# Designing a minibinder against an acyl-ACP thioesterase hotdog domain protein

The target is an acyl-ACP thioesterase N-terminal hotdog domain-containing protein from Bacteroidota.

Target sequence: MVCWKFIPVNFALMAHQFEHTITVLPEHLDNQNHVNNVIYLQFMQDIAIEHWNSVVPAAMEAEIVWVVKRHEVDYHAPALLGDELLVKTYTGALSTVAWDRHCEIIRLRDRKKIISSKSAWVCLDRKTGRPRRIDDAIKAVFD

Starting binder sequence: EPSLSYRMDYLPPDPDDPDRPVVLLKVRTPEGDFEFLVPDEEEALRIVREFAERRRRRRARRAR

The predicted pose of the binder on its target:
Amino acid sequence: MVCWKFIPVNFALMAHQFEHTITVLPEHLDNQNHVNNVIYLQFMQDIAIEHWNSVVPAAMEAEIVWVVKRHEVDYHAPALLGDELLVKTYTGALSTVAWDRHCEIIRLRDRKKIISSKSAWVCLDRKTGRPRRIDDAIKAVFD
Amino acid sequence: EPSLSYRMDYLPPDPDDPDRPVVLLKVRTPEGDFEFLVPDEEEALRIVREFAERRRRRRARRAR
Repeated sequence: MVCWKFIPVNFALMAHQFEHTITVLPEHLDNQNHVNNVIYLQFMQDIAIEHWNSVVPAAMEAEIVWVVKRHEVDYHAPALLGDELLVKTYTGALSTVAWDRHCEIIRLRDRKKIISSKSAWVCLDRKTGRPRRIDDAIKAVFD
Repeated sequence: EPSLSYRMDYLPPDPDDPDRPVVLLKVRTPEGDFEFLVPDEEEALRIVREFAERRRRRRARRAR
């Protein structure tokens, strides 16, 4: 546990919530100077993986892998060169086969919502590539 | 109020047709809803970009 005095205001301590910031760079832009839709999807997938890796035990990481079954994405406003984006993620509804994950991308300067999304992730056995049940040990990773 | 919404479902491979394209894309716009069955994520996102570009052009014309 870290002392509150050393935690950035916008950084969550809870294991099931995760965030980081991204600066929009020229390589993120399409030919109309807006962030490319492919790049937003990459941002969402990257933070999901980073979140999992920040809490997963090494033995479990070696045994399982996550793949996306579904993305649902709401595109609210474009992001532009030099924008500072807060990317936030947390887990949602859990079934026997899939775990929902929410993501939000917000421009820090004006708190404008850029992207909101919900994705369904499926657990696979790393060696066989076959779907694996999300058991109690896996569920507890974000407790 | 999003300007564009989309959903991509990554479908399981068909064991009887392993080359079958495997992404179902749904795009929601104020003008209607559209569905596409495409071979991969790259093609799905290309279609989303076309809808986003049309939305920007329509909004630009109305703002004049």

All structures and binding effects here are computed predictions, which only experiments could confirm.

## Round 1: What does Y10L do in the binder's first strand?

The mutation is computed to be strongly unfavorable. Binder Y10 pairs its backbone with target K69 and rests against target V68, K69 and H71. With leucine, no reliable binding pose emerges, perhaps because it cannot cover the surface that a flat ring does. The starting design remains the running best.

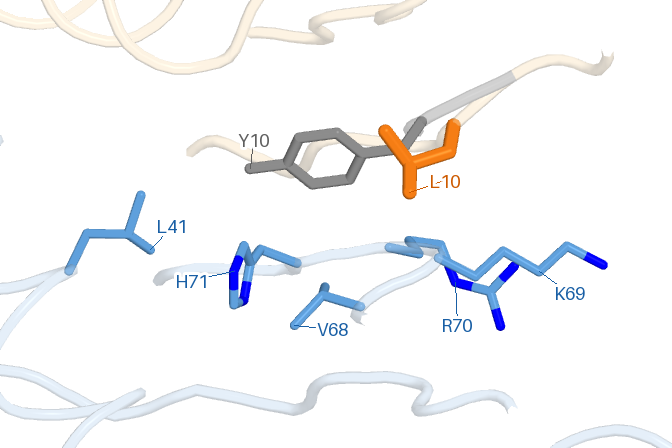
Y10L on the earlier pose, with the old side chain gray, the new one orange and target residues, including V68, K69 and H71, blue. Here and below, any dashes link polar atoms that lie close in one sampled model; the discussion ignores those that don't recur across predictions.

## Round 2: How does E41K fare in the binder's helix?

This charge reversal is computed to be highly unfavorable. Binder E41 lies against target L41, whereas the lysine variant cannot be placed with confidence. The glutamate has no salt bridge to the target to lose, so the contacts do not explain so large an effect.

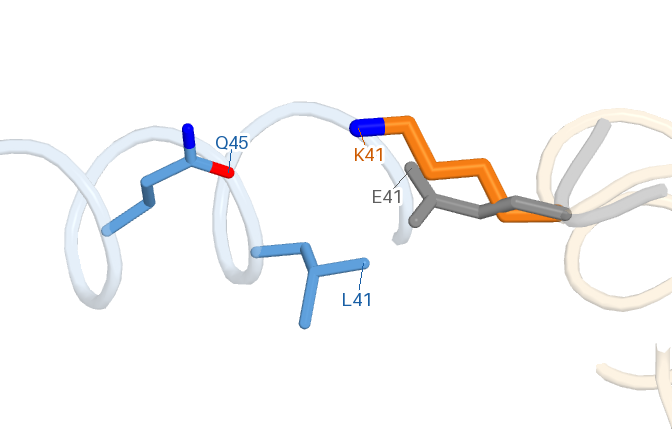
Binder mutation E41K beside target L41 and Q45.

## Round 3: What follows from D9L in the first strand?

The computed effect is very unfavorable. Binder D9 sits against target R70 and forms a salt bridge with it. Leucine has a similar branched shape but no charge, and the variant has no dependable pose, which suggests that charge pairing helps anchor the strand.

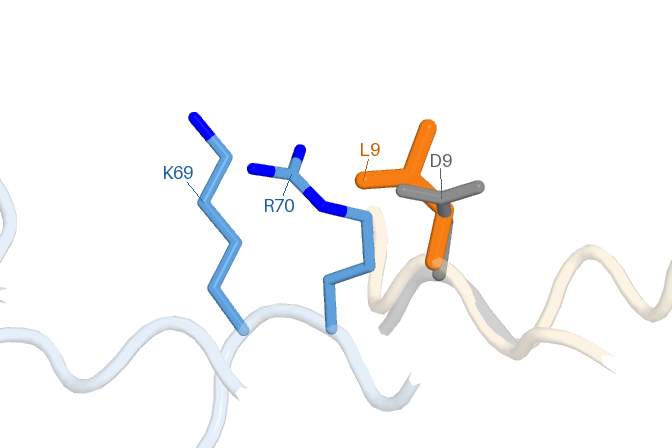
D9L overlaid on the earlier pose, near target K69 and R70.

## Round 4: What does V48Y do in the helix?

It is computed to be strongly unfavorable. The compact binder V48 touches target N37, while tyrosine leaves the binding pose uncertain. A large, rigid ring may not fit between the helix and the target.

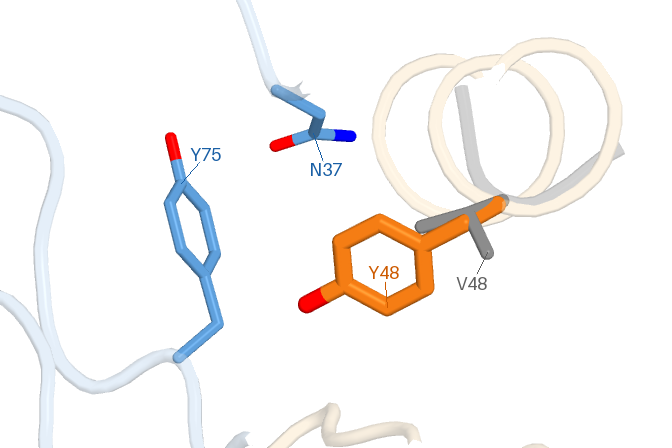
V48Y placed on the earlier pose, with target N37 and Y75.

## Round 5: How does S3M affect the start of the first strand?

S3M is computed to be strongly favorable and becomes the running best. Binder S3 pairs its backbone with target Y75 and also hydrogen-bonds to that residue's backbone through its hydroxyl. Methionine keeps the pairing and trades the hydroxyl bond for packing against target Y75 and H76.

Elsewhere, binder A52 gains contact with target Y75, and binder R56 loses its hydrogen bond to target Q32. Covering the target's rings with a flexible, nonpolar side chain probably outweighs the lost polar contacts.

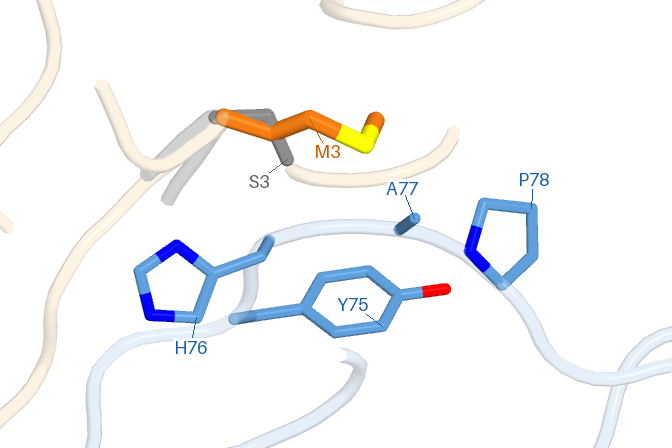
S3M alongside target Y75, H76, A77 and P78.

## Round 6: What happens with M3N/L4V in the same strand?

The pair is computed to be unfavorable, so M3 and L4 stay. Both new residues keep their backbone bonds and packing with target Y75, but N3 lacks methionine's contact with target H76. Binder M8 also loses target L41, although binder R49 gains a salt bridge to target D30. Reduced packing is a plausible cause, but neither mutation is tested alone.

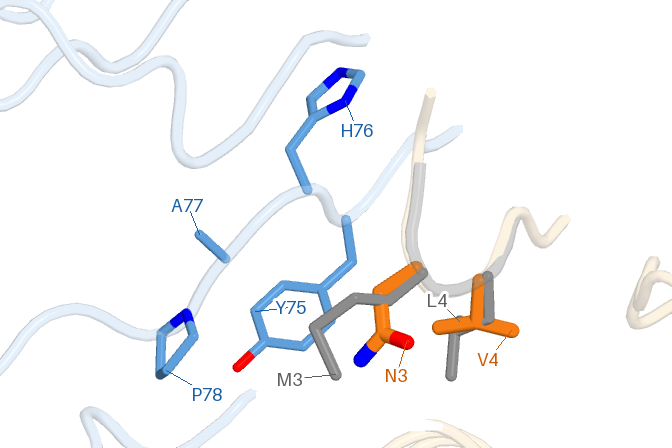
M3N/L4V next to target Y75, H76, A77 and P78.

## Round 7: What is the effect of R7N in mid-strand?

R7N is computed to be highly unfavorable. Binder R7 lies along target R70 and E72, close to the like charge of R70. Asparagine removes that apparent repulsion, yet gives no convincing pose. Arginine's reach, or its charge near target E72, may matter more.

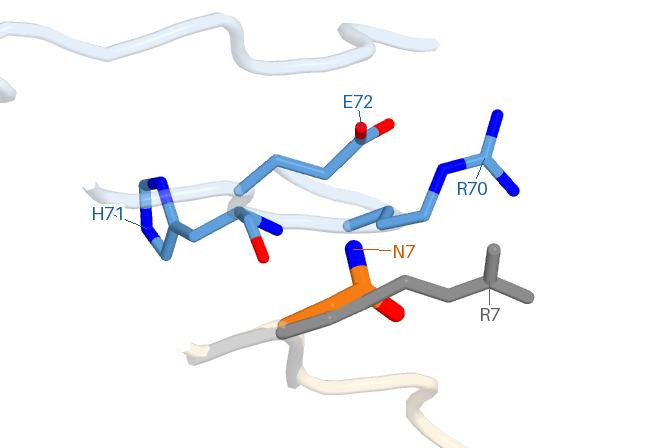
R7N set on the earlier pose, with target R70, H71 and E72.

## Round 8: How does the strand respond to R7E/D9I?

Together they are computed to be strongly unfavorable, and the variant has no reliable pose. Glutamate could attract target R70, but it might also repel target E72, while isoleucine removes binder D9's salt bridge to R70. Either mutation could be responsible.

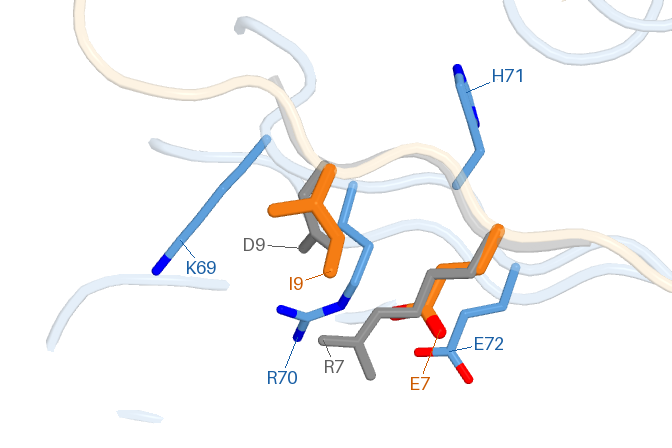
R7E/D9I overlaid on the earlier pose, facing target K69 through E72.

## Round 9: What does Y6F/D9I do in the first strand?

This combination is computed to be unfavorable. Binder F6 keeps tyrosine's backbone pairing and packing with target V73. Binder I9 touches target R70 but cannot replace the salt bridge. That loss seems the likelier cause, though a role for the tyrosine hydroxyl cannot be excluded.

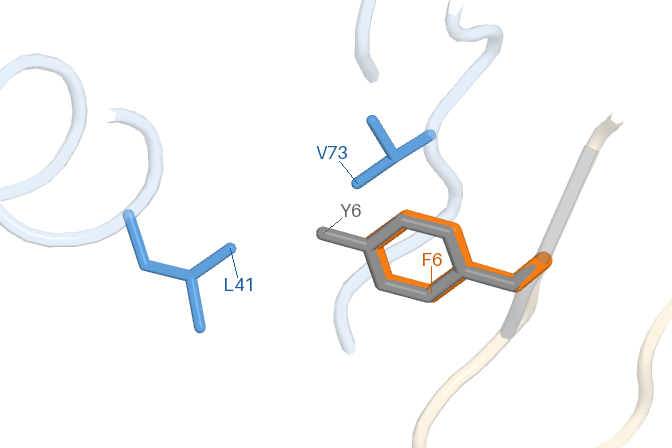
Y6F near target L41 and V73.

## Round 10: What comes of E1N/Y10I, in the opening loop and first strand?

The result is computed to be very unfavorable. Binder E1 only grazes target H76, whereas Y10 lies across target V68, K69 and H71. The variant cannot be placed reliably. Given Y10L, losing the ring is the more plausible reason, but these mutations are not separated.

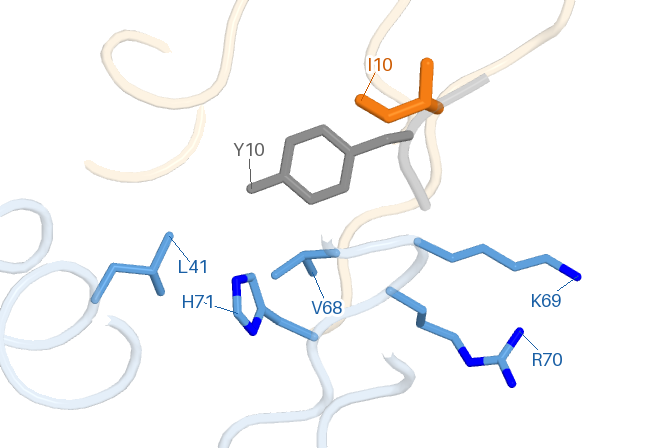
Y10I on the earlier pose, with target V68, K69 and H71.

## Round 11: How does V48I fare in the helix?

It is computed to be roughly neutral, and valine is kept. In the running best, binder V48 only brushes target N37, and isoleucine makes fuller contact. The site seems to accept a little extra bulk, far less than tyrosine brings, without rewarding it.

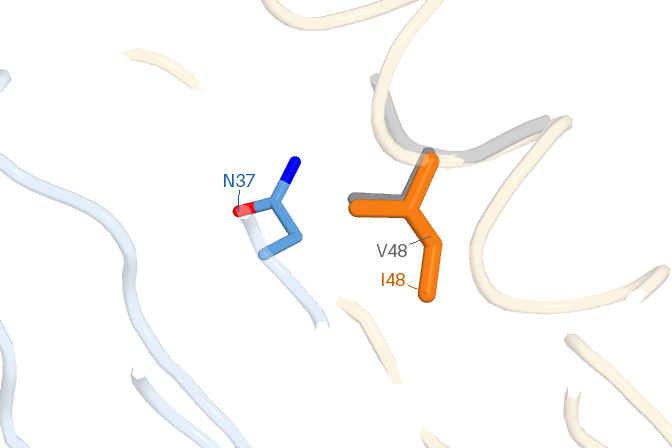
V48I beside target N37.

## Round 12: What does R55V do farther along the helix?

R55V is computed to be favorable and joins S3M in the running best. Neither arginine nor valine makes a lasting contact with the target here, so the interface offers no explanation. An indirect effect of removing a positive charge from this arginine-rich stretch is possible.

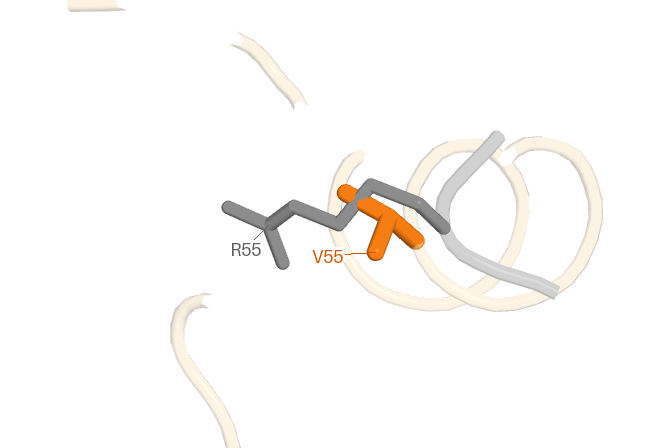
R55V, with no target residue near enough to be drawn.

## Round 13: What is the effect of R49E in the helix?

The reversal is computed to be strongly unfavorable. Binder R49 rests against target D30, and the glutamate variant yields no trustworthy pose. Bringing negative charges together may contribute in this sequence, but without a pose that remains a guess.

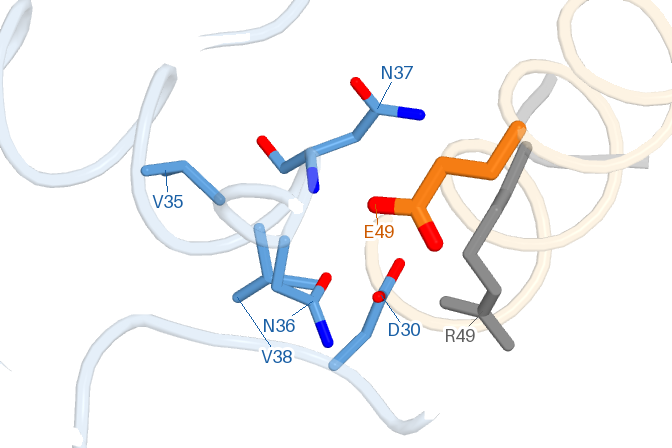
R49E laid on the earlier pose, near target D30, N36 and N37.

## Round 14: How does Y6F/D9I fare with R55V present?

Once again, the pair is computed to be unfavorable. Binder F6 preserves the contacts with target V73, and I9 touches target R70 without a salt bridge. Binder M3 gains target A77, but binder M8, L45 and R49 lose target L41, N37 and D30, respectively. The mutations appear to disturb both strand and helix.

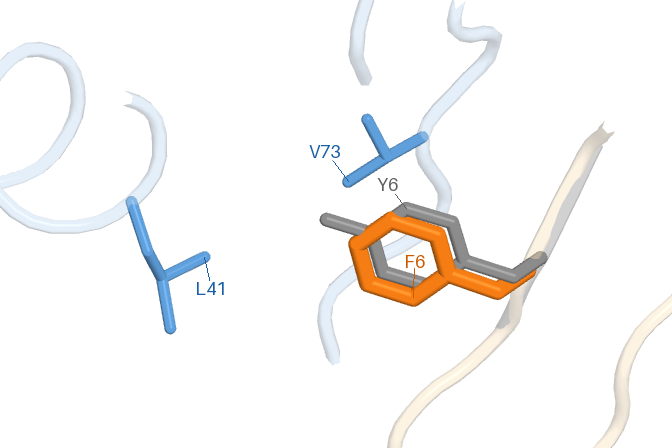
Y6F shown with target L41 and V73.

## Round 15: What happens with Y10T in the first strand?

Threonine is computed to be highly unfavorable. Binder Y10's contacts with target V68, K69 and H71 give way to an uncertain pose. Threonine, leucine and isoleucine can all make backbone hydrogen bonds, so the missing feature is probably tyrosine's broad side chain.

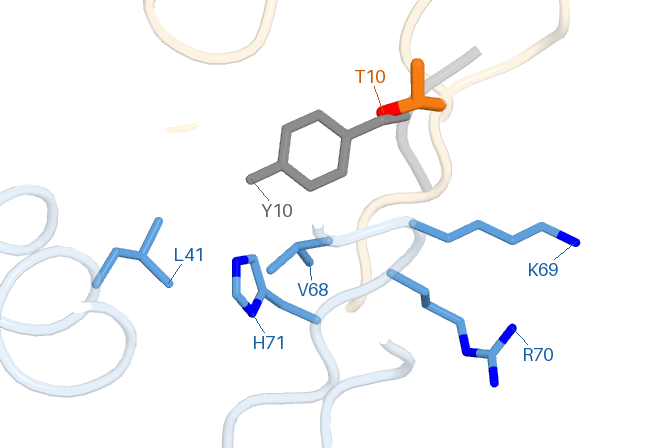
Y10T beside target V68, K69 and H71.

## Round 16: What does E42A/R49E do in the helix?

The pair is computed to be favorable, and both mutations enter the running best. Where binder R49 only touches target D30, E49 also meets target N36 and hydrogen-bonds to the backbone and side chain of target N37. These bonds may offset the nearby like charge of D30. Binder R56 gains a salt bridge to target D30, binder M3 reaches target A77, and contact with target N37 passes from binder L45 to V48.

R49E alone is strongly unfavorable on the same background, so E42A makes the difference, although binder position 42 has no steady target contact before or after. Removing its negative charge may help accommodate the new one. E42A alone is untested.

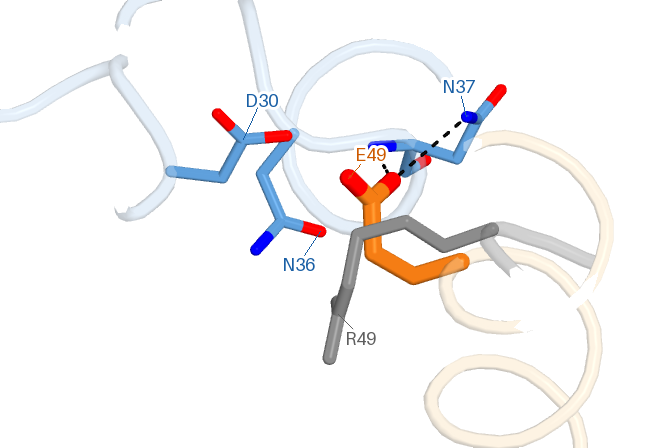
R49E with target D30, N36 and N37.

## Round 17: How does Y6Q affect the first strand?

Its computed effect is unfavorable. Binder Q6 retains the backbone pairing and packing with target V73 and now touches target Y75, as does binder V48. However, binder M3 and A52 lose their packing against Y75, and binder R56 loses its hydrogen bond to it. Glutamine seems to unsettle the arrangement around that target ring.

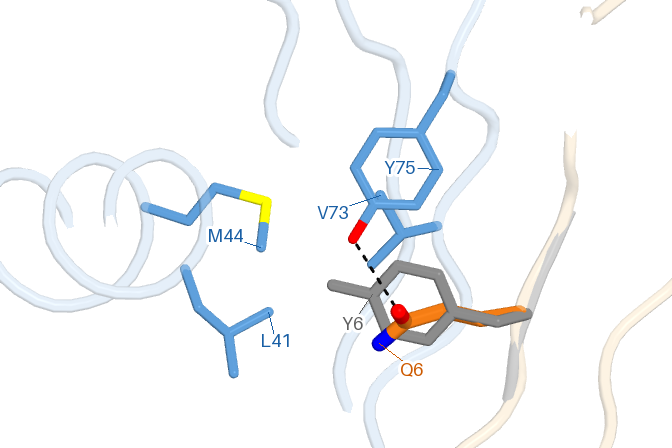
Y6Q among target L41, M44, V73 and Y75.

## Round 18: What follows from P2Y/E49L, in the opening loop and helix?

These mutations are computed to be strongly unfavorable, leaving no dependable pose. Binder P2 nestles against target D74 and H76, where tyrosine might fit poorly. Leucine cannot make binder E49's hydrogen bonds to target N37. The share of each mutation is unknown.

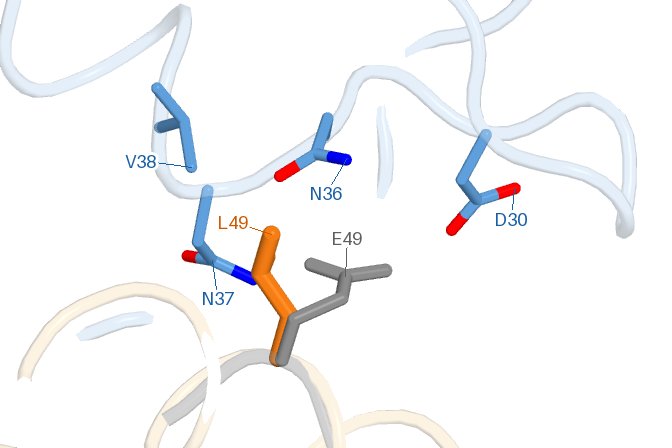
E49L overlaid on the earlier pose, with target D30, N36, N37 and V38.

## Round 19: What does L4M do in the first strand?

L4M is computed to be about neutral and is not carried forward. Like leucine, methionine pairs its backbone with target Y75 and packs against it. Binder M3 gains contact with target P78 and binder S5 adds packing with target D74, but extra contacts need not improve predicted binding.

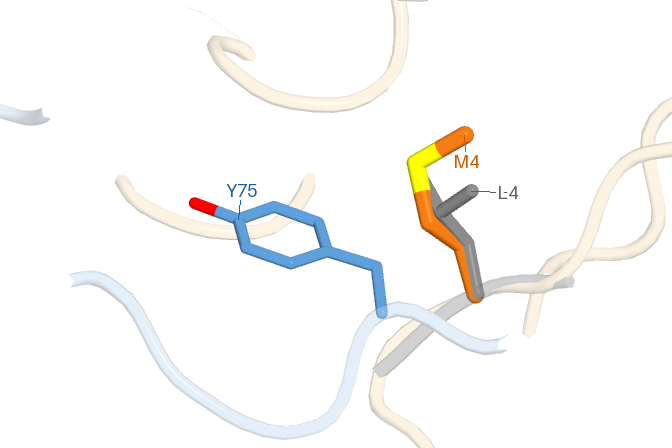
L4M next to target Y75.

## The resulting design

The best design overall comes from round 16 and carries S3M/E42A/R49E/R55V. It is computed to be far more favorable than the start, and its interface is predicted with confidence.

Final binder sequence: EPMLSYRMDYLPPDPDDPDRPVVLLKVRTPEGDFEFLVPDEAEALRIVEEFAERVRRRRARRAR

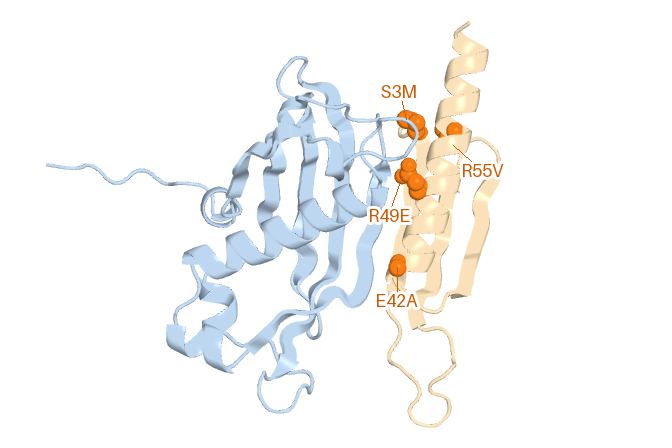
The final complex, with the target pale blue, the binder pale orange and side chains that differ from the start as orange spheres.

## What this target wants from a binder

The predictions favor a binder strand whose backbone pairs with target K69, H71, V73 and Y75. Along it, they favor a flexible, nonpolar M3 over target Y75 and H76, an aromatic Y6 at target V73, a long R7 beside target E72, an acidic D9 at target R70 and a broad Y10 across target V68 and H71. Binder position 4 accepts leucine or methionine.

On the binder's helix, the predictions favor E41 over lysine and a compact valine or isoleucine at position 48. Binder E49 hydrogen-bonds to target N37 but is favored only alongside E42A, and valine is preferred to arginine at position 55 without direct contact. Binder M8 and L45 cover target L41, and binder R56 pairs with target D30, though no mutation tests these three.

The predictions argue against smaller side chains at binder position 10, a nonpolar residue at 9, asparagine at 7, glutamine at 6 and a bulky ring at 48. Nearby like charges are not by themselves a reason to mutate, since the best design has them at both R7 and E49.